# Reviewing a minibinder against a Bacteroidales ester cyclase

The surface covered on this Bacteroidales ester cyclase consists of several strands, their nearby loops and a helical stretch near the end of the chain. The binder is a 74-residue minibinder, and the changes reviewed here fall in its helices 1 and 2.

Target sequence: MKEEQNSRPLNAPTDGNGDREKKEREINMQVMERFIRFINTGDCGIGEGIISPNVVFYAPTSPEPMHGFKGYKDVLDMMRGAMPDVKWTAEEIIADGNKVMVRFTMSGTHTNPFMGMPATGRPISVTAMNIYELKDGKIIREHGLPDLFSMLIQLGMLSAHGQELQD

Starting binder sequence: SEERRLFDEMEESFIREHYELNAEYGRYLMEHGPSMSEEELREVARQIKRRALAIMDENAATYERKRREARARR

Predicted structure:
């Protein structure tokens, strides 16, 4: 039976590149699943296992790239601090080789102060389109492309009305 | 590989178009935002989301089409 031969060494005459690429993709998708759990729970044990200690991440809110697992966790802690119910839902994933693109919906309620701004009590639901690069089963780079203007609009922070906080 | 090059092209295009979208709406909101009602601002937010999703969908579709064409030539 062919199933018995499936337990044999991978030296059978098949497309060896195809099998290696399938294994790499499978591993990277498992990393991304654990990453999604990490960002939704804040569990450092998970995060340290799949994020490089030398990770480099970029966001349009900063002119400089940010570095390191602690830097990454600090950003997550800030977001979770402002919105304790924050949740990232993966809507689409496109993966090829060592790169993965994910469209997230980030949702939550702004119930605590954020970067010195008083809580608005408002819910948000915004898109974030992030690109990840992986090496040796760890995320080494992220480009974060969140919908910042939609978020600020939903929080009431772009109108003169929202800026002054009527009360 | 050619598929990786095609993915890199999609990534570059996606990043560029997303930044261009943000710049466009940033200029618009700086100029008009202070005079807009909350309802008008929420409509802008829905429009930004629609266009961002279109950017992703169009780039992904172009990548997948080119990937299929490259595989068919083998």
């Amino acid at each position: 039976m062919k199933e018995e031969q499936n337990s044999r060494p991978l030296n059978a005459p098949t497309d060896g590149n195809g099998d290696r690429e399938k294994k790499e993709r499978e591993i990277n998708m498992q990393v991304m699943e654990r990453f999604i759990r990490f960002i939704n729970t804040g569990d450092c044990g998970i995060g340290e296992g799949i994020i490089s200690p030398n990770v480099v991440f970029y966001a349009p809110t900063s002119p400089e790239p940010m570095h390191g697992f602690k830097g990454y966790k600090d950003v997550l802690d800030m977001m979770r601090g402002a919105m304790p119910d924050v949740k990232w839902t993966a809507e689409e994933i496109i993966a090829d080789g060592n790169k993965v693109m994910v469209r997230f919906t980030m949702s939550g309620t702004h119930t605590n102060p954020f970067m010195g701004m008083p809580a608005t009590g408002r819910p948000i639901s915004v898109t974030a389109m992030n690109i990840y690069e992986l090496k040796d089963g760890k995320i080494i780079r992220e480009h974060g492309l969140p919908d910042l203007f939609s978020m600020l609009i939903q929080l009431g922070m772009l109108s003169a009305h929202g800026q002054e906080l009527q009360d | 590989s050619e598929e990786r090059r095609l993915f890199d092209e999609m990534e570059e295009s996606f990043i560029r178009e997303h930044y261009e979208l943000n710049a466009e709406y940033g200029r618009y909101l700086m100029e008009h935002g202070p005079s807009m009602s909350e309802e008008e601002l929420r409509e802008v937010a829905r429009q930004i989301k629609r266009r961002a999703l279109a950017i992703m969908d169009e780039n992904a579709a172009t990548y997948e089409r080119k990937r299929r064409e490259a595989r068919a030539r083998r």

Every structure and outcome here is a computer prediction, with nothing measured in the lab. Each trial alters the current lead, meaning the best design so far, and is compared with it. The first lead is the starting design, which cannot be placed reliably on the target.

## Side chains along the binder's helices

Trial 1 makes the change L53Y in helix 2, and the binder bearing it is predicted to underperform the current lead. Tyrosine puts a larger, aromatic side chain with a polar tip in place of leucine. Neither version has a dependable pose, so contacts cannot explain the loss. The binder keeps L53.

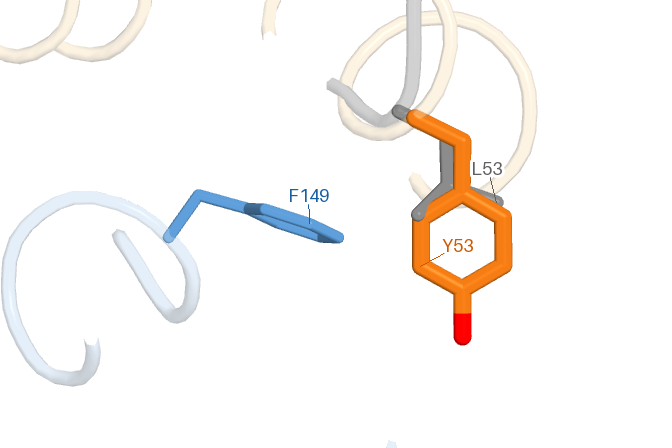
L53Y, with the old binder laid onto the new pose, showing the old side chain in gray, the new one in orange and target F149 in blue. Throughout, dashed lines are the polar contacts of just the one model drawn; the text counts only contacts that most of the models share.

Trial 2 tests L41T, also in helix 2, and the modelled binding is looser than the lead's. Threonine is smaller, more polar and less suited to a helix than leucine. Any of these could matter, but the placement remains too uncertain to say. The change is dropped.

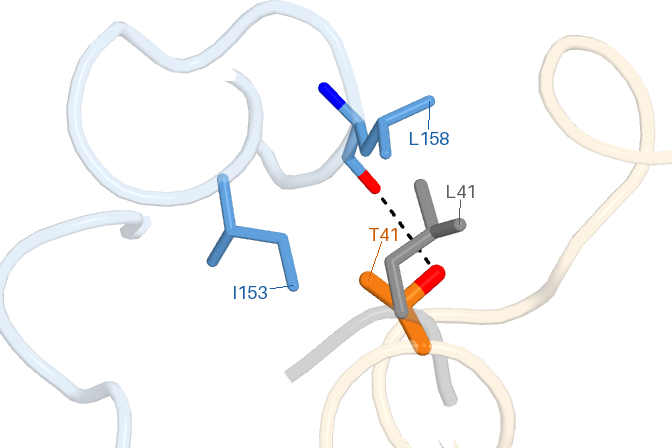
L41T with target I153 and L158.

With A60M installed in helix 2, the binder of trial 3 is expected to be about equivalent to the lead. The longer hydrophobic side chain does not settle it into a defined position, and A60 stays.

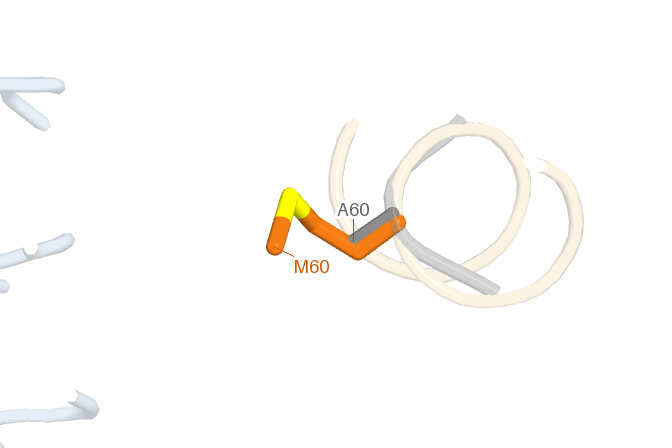
A60M, with the old binder laid onto the new pose and no target residue near enough to draw.

Trial 4 combines F7Y + A60L, and versus the lead this variant is predicted to be the weaker binder. It adds a hydroxyl to a ring in helix 1 and hydrophobic bulk to helix 2. There are no trustworthy contacts to interpret, and the effects cannot be separated. Neither change is kept.

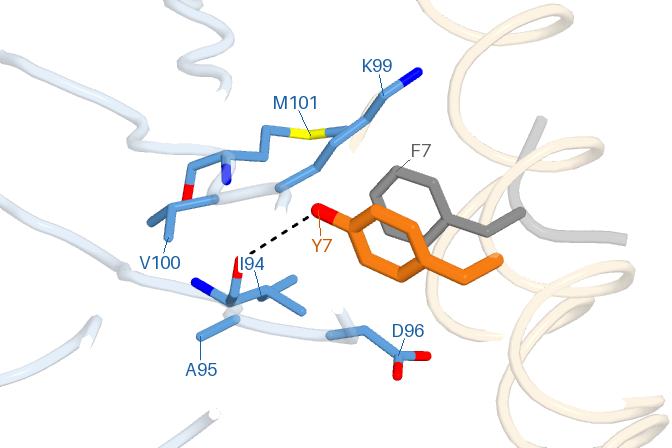
F7Y with target I94, A95, D96, K99, V100 and M101.

In trial 5, the binder bearing F7Y + L53M underperforms the lead in the prediction. The same tyrosine now accompanies a flexible methionine in helix 2, and the pose is still unresolved. Both variants containing F7Y lose ground, which casts suspicion on the hydroxyl, although neither isolates it. The starting design remains the lead.

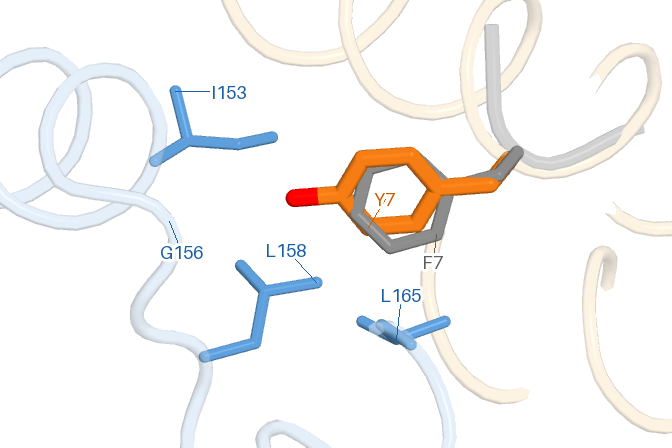
F7Y, with the old binder laid onto the new pose, and target I153, G156, L158 and L165.

Trial 6 tests F14V in helix 1, and the computed binding is far tighter than the lead's. The binder now takes a well-defined position, with its V14 resting against M101 on a target strand. A plausible reading is that phenylalanine is too bulky to let the helix seat, whereas valine fits while still offering a nonpolar surface to the methionine. This variant becomes the current lead.

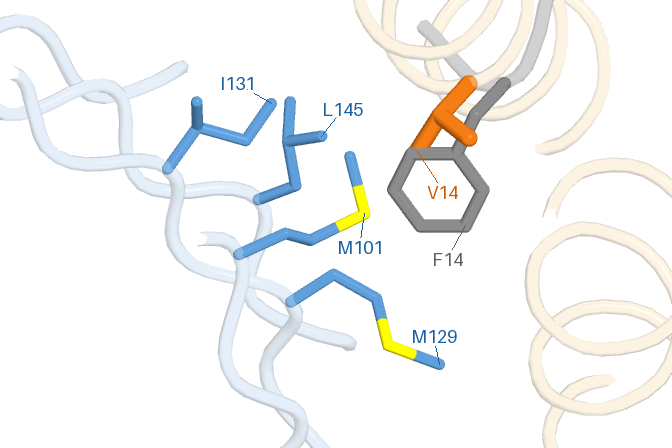
F14V with target M101, M129, I131 and L145.

## Around target I153, R122 and H143

With V44H installed in helix 2, the binder of trial 7 is expected to be far inferior to the lead. Binder V44 only grazes I153 on the target's helix, yet with histidine there the whole placement becomes uncertain. The larger, polar ring probably fits poorly beside that hydrophobic side chain, so even a light contact may leave little freedom. V44 is retained.

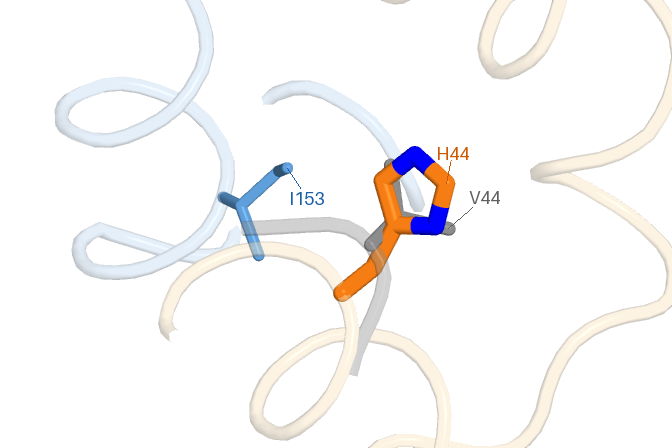
V44H with target I153.

Trial 8 pairs I15L + E38F, and versus the lead the variant is predicted to be much the weaker binder. In the lead, I15 of helix 1 lies against target I131 and H143, while E38 of helix 2 forms a salt bridge with target R122. The variant has no reliable pose. Phenylalanine cannot supply that charge pairing, and leucine branches differently from isoleucine, so either change or both could be responsible. Both are discarded.

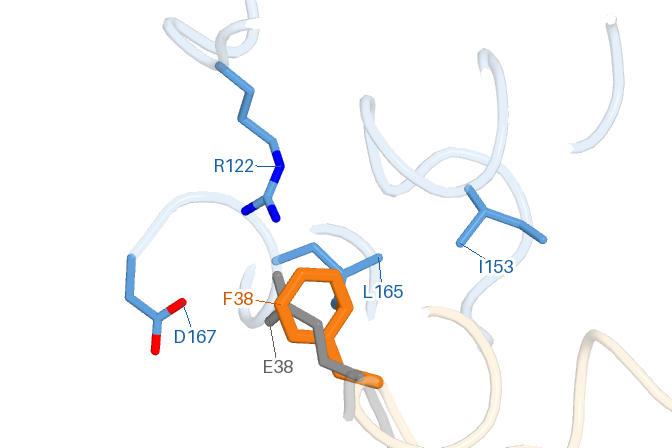
E38F with target R122, I153, L165 and D167.

## The face of the target's strands

In trial 9, the binder bearing M56W in helix 2 is predicted to outperform the lead by a wide margin. The methionine already touches target E92, I94, M101, R103 and M129. Tryptophan keeps those neighbours, reaches target V102 and makes a hydrogen bond to E92. Its broad ring seems well matched to this mixed patch, covering nonpolar surface while presenting an NH group to the acid. M56W joins F14V in the lead.

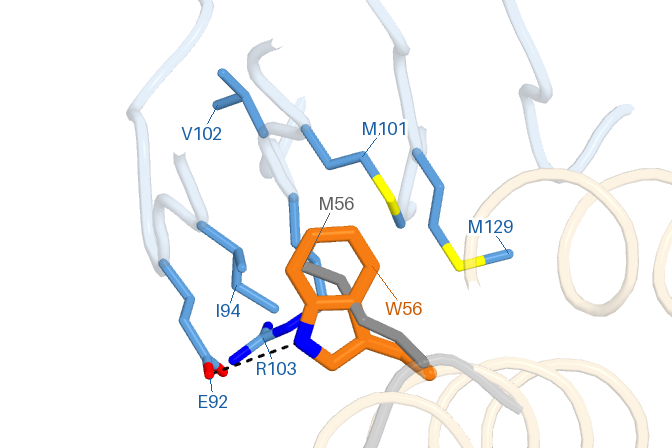
M56W with target E92, I94, M101, V102, R103 and M129.

Trial 10 tests Y19D + A52I, and the modelled binding is tighter than the lead's. In helix 1, Y19 hydrogen bonds to target H143 and lies against both H143 and L145, whereas D19 merely brushes L145. In helix 2, A52 hardly reaches target M129, whereas I52 sits against T127, M129 and D147. Binder R42 also comes close to target R122, another positive charge.

The added packing from isoleucine may outweigh the loss of the tyrosine's contacts, but neither change is tested alone, so the gain belongs to the pair. Both are carried forward.

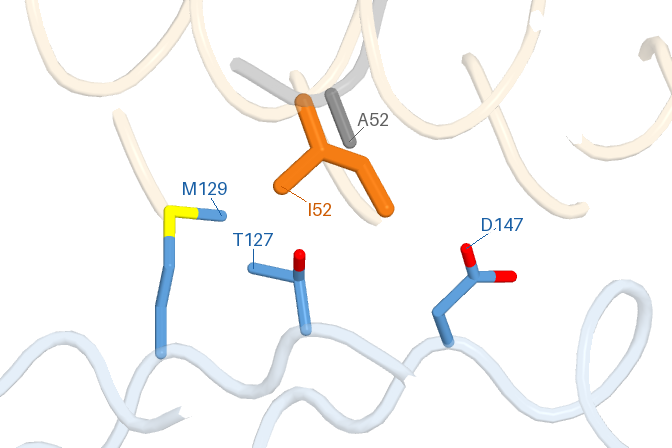
A52I with target T127, M129 and D147.

With E11D installed in helix 1, the binder of trial 11 is expected to be roughly equivalent to the lead. The shorter acid preserves both the salt bridge to target K99 and the contact with target I131, which may be why little shifts overall. Elsewhere, binder V14 loses touch with target M101. The lead keeps E11.

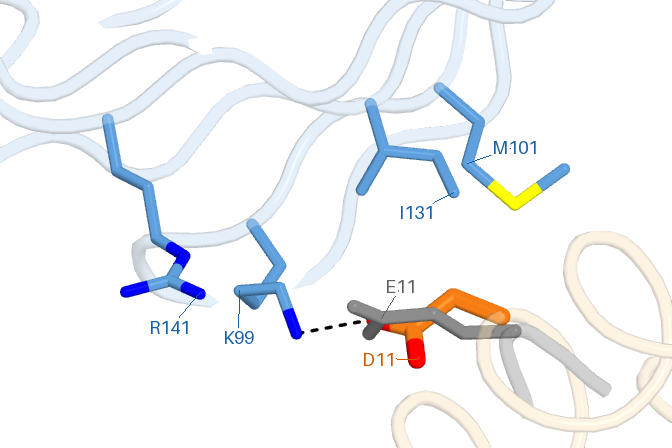
E11D with target K99, M101, I131 and R141.

## The target's helix and the strand before it

Trial 12 makes L41A in helix 2, and versus the lead the variant is predicted to be about as good a binder. Leucine spans target I153, L158 and S159, while alanine meets only I153. The contacts with the loop residues L158 and S159 therefore appear dispensable in this design. With no gain, L41 stays.

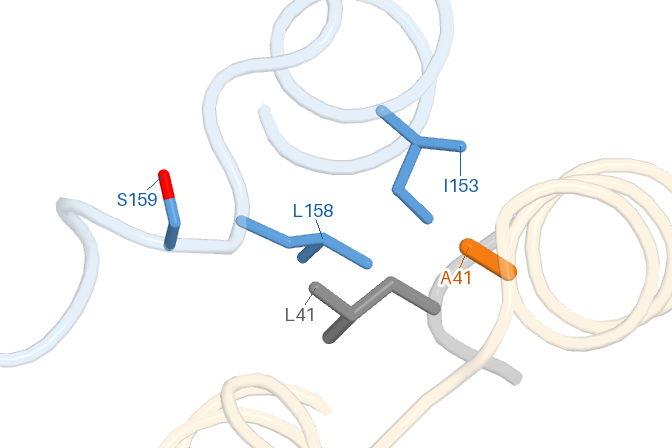
L41A with target I153, L158 and S159.

In trial 13, the binder bearing V44A performs much like the lead in the prediction. By now, V44 in helix 2 sits against target I153. Alanine only skims that residue, and binder L41 also loses its contact with target L158. Together with V44H, tested on an earlier lead, this suggests that the position accepts a smaller side chain more readily than a larger, polar one. The change is not adopted.

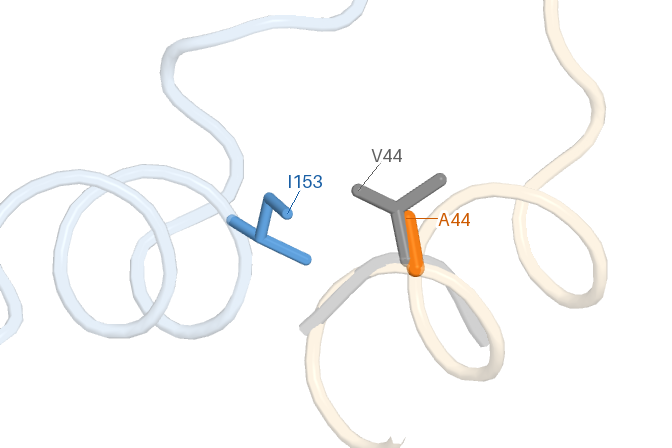
V44A with target I153.

Trial 14 tests H18N in helix 1, and the computed binding is about on par with the lead's. Both side chains lie against target M129 and L145, but asparagine lacks the histidine's hydrogen bond to the L145 backbone. That bond seems to add little as long as the packing survives. H18 is kept.

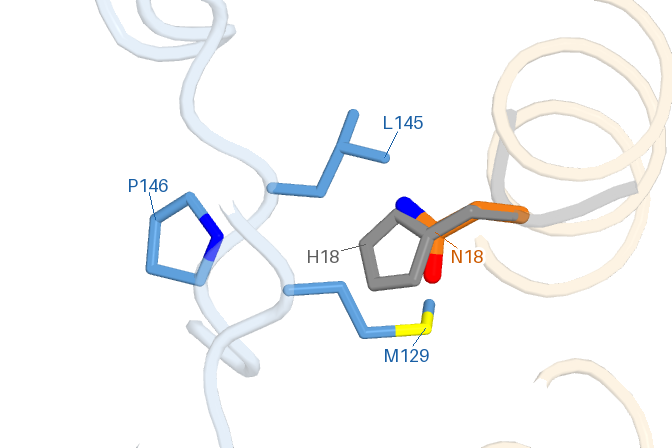
H18N with target M129, L145 and P146.

With A45T installed in helix 2, the binder of trial 15 is expected to be comparable to the lead. Threonine still contacts target S150 and I153, but the hydrogen bond from the binder's backbone to S150 disappears. Elsewhere, binder L29 gains contact with target I153, binder V14 parts from target M101, and binder R42 is no longer close to target R122. These small gains and losses may cancel out. A45 remains.

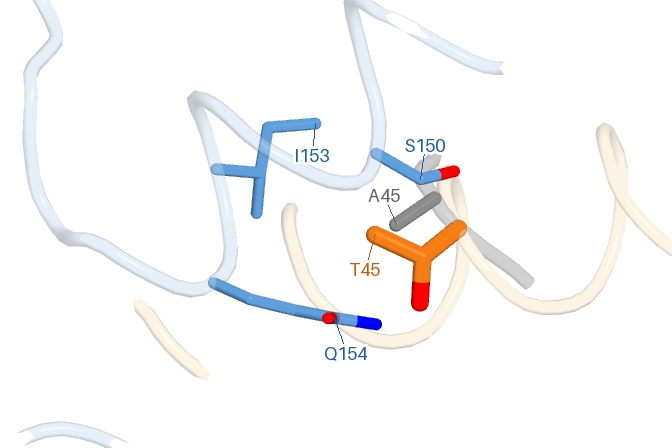
A45T with target S150, I153 and Q154.

## The interface as a whole

The best design overall is the lead from trial 10, carrying F14V + Y19D + A52I + M56W. It is predicted to bind far better than the starting design, and its interface is modelled with confidence.

Final binder sequence: SEERRLFDEMEESVIREHDELNAEYGRYLMEHGPSMSEEELREVARQIKRRILAIWDENAATYERKRREARARR

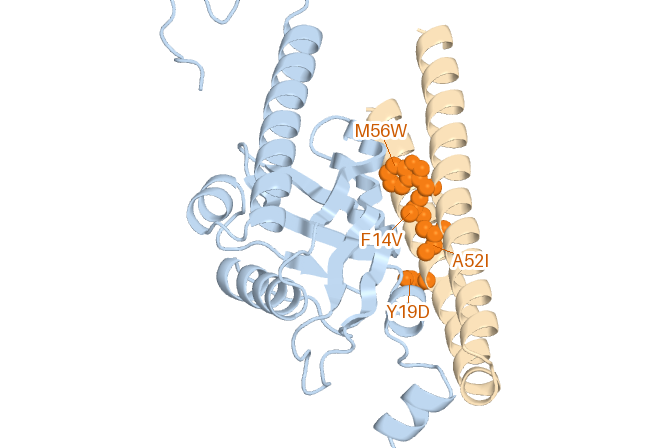
The whole final complex, with the target in pale blue, the binder in pale orange and the side chains that differ from the start as orange spheres.

The predictions favor a binder that fits closely over the target's strands around M101 and M129. The clearest preferences are for a compact hydrophobic side chain at binder position 14 and for tryptophan at position 56, within hydrogen-bonding reach of target E92. Binder I52 and D19 are favored as a pair. In the final model, binder F7 and I15 extend the nonpolar cover, while the acids D8 and E11 pair with target K99 and binder E38 pairs with target R122, though their individual contributions are not established.

Binder positions 11, 18, 41, 44 and 45 each tolerate a modest substitution without predicted benefit: a shorter acid at 11, asparagine at 18, alanine at 41 or 44, and threonine at 45. The predictions argue most strongly against phenylalanine at 14, histidine at 44 and the combination I15L + E38F. They also disfavor L53Y, L41T and the pairs containing F7Y, although that evidence comes from designs with no settled position on the target.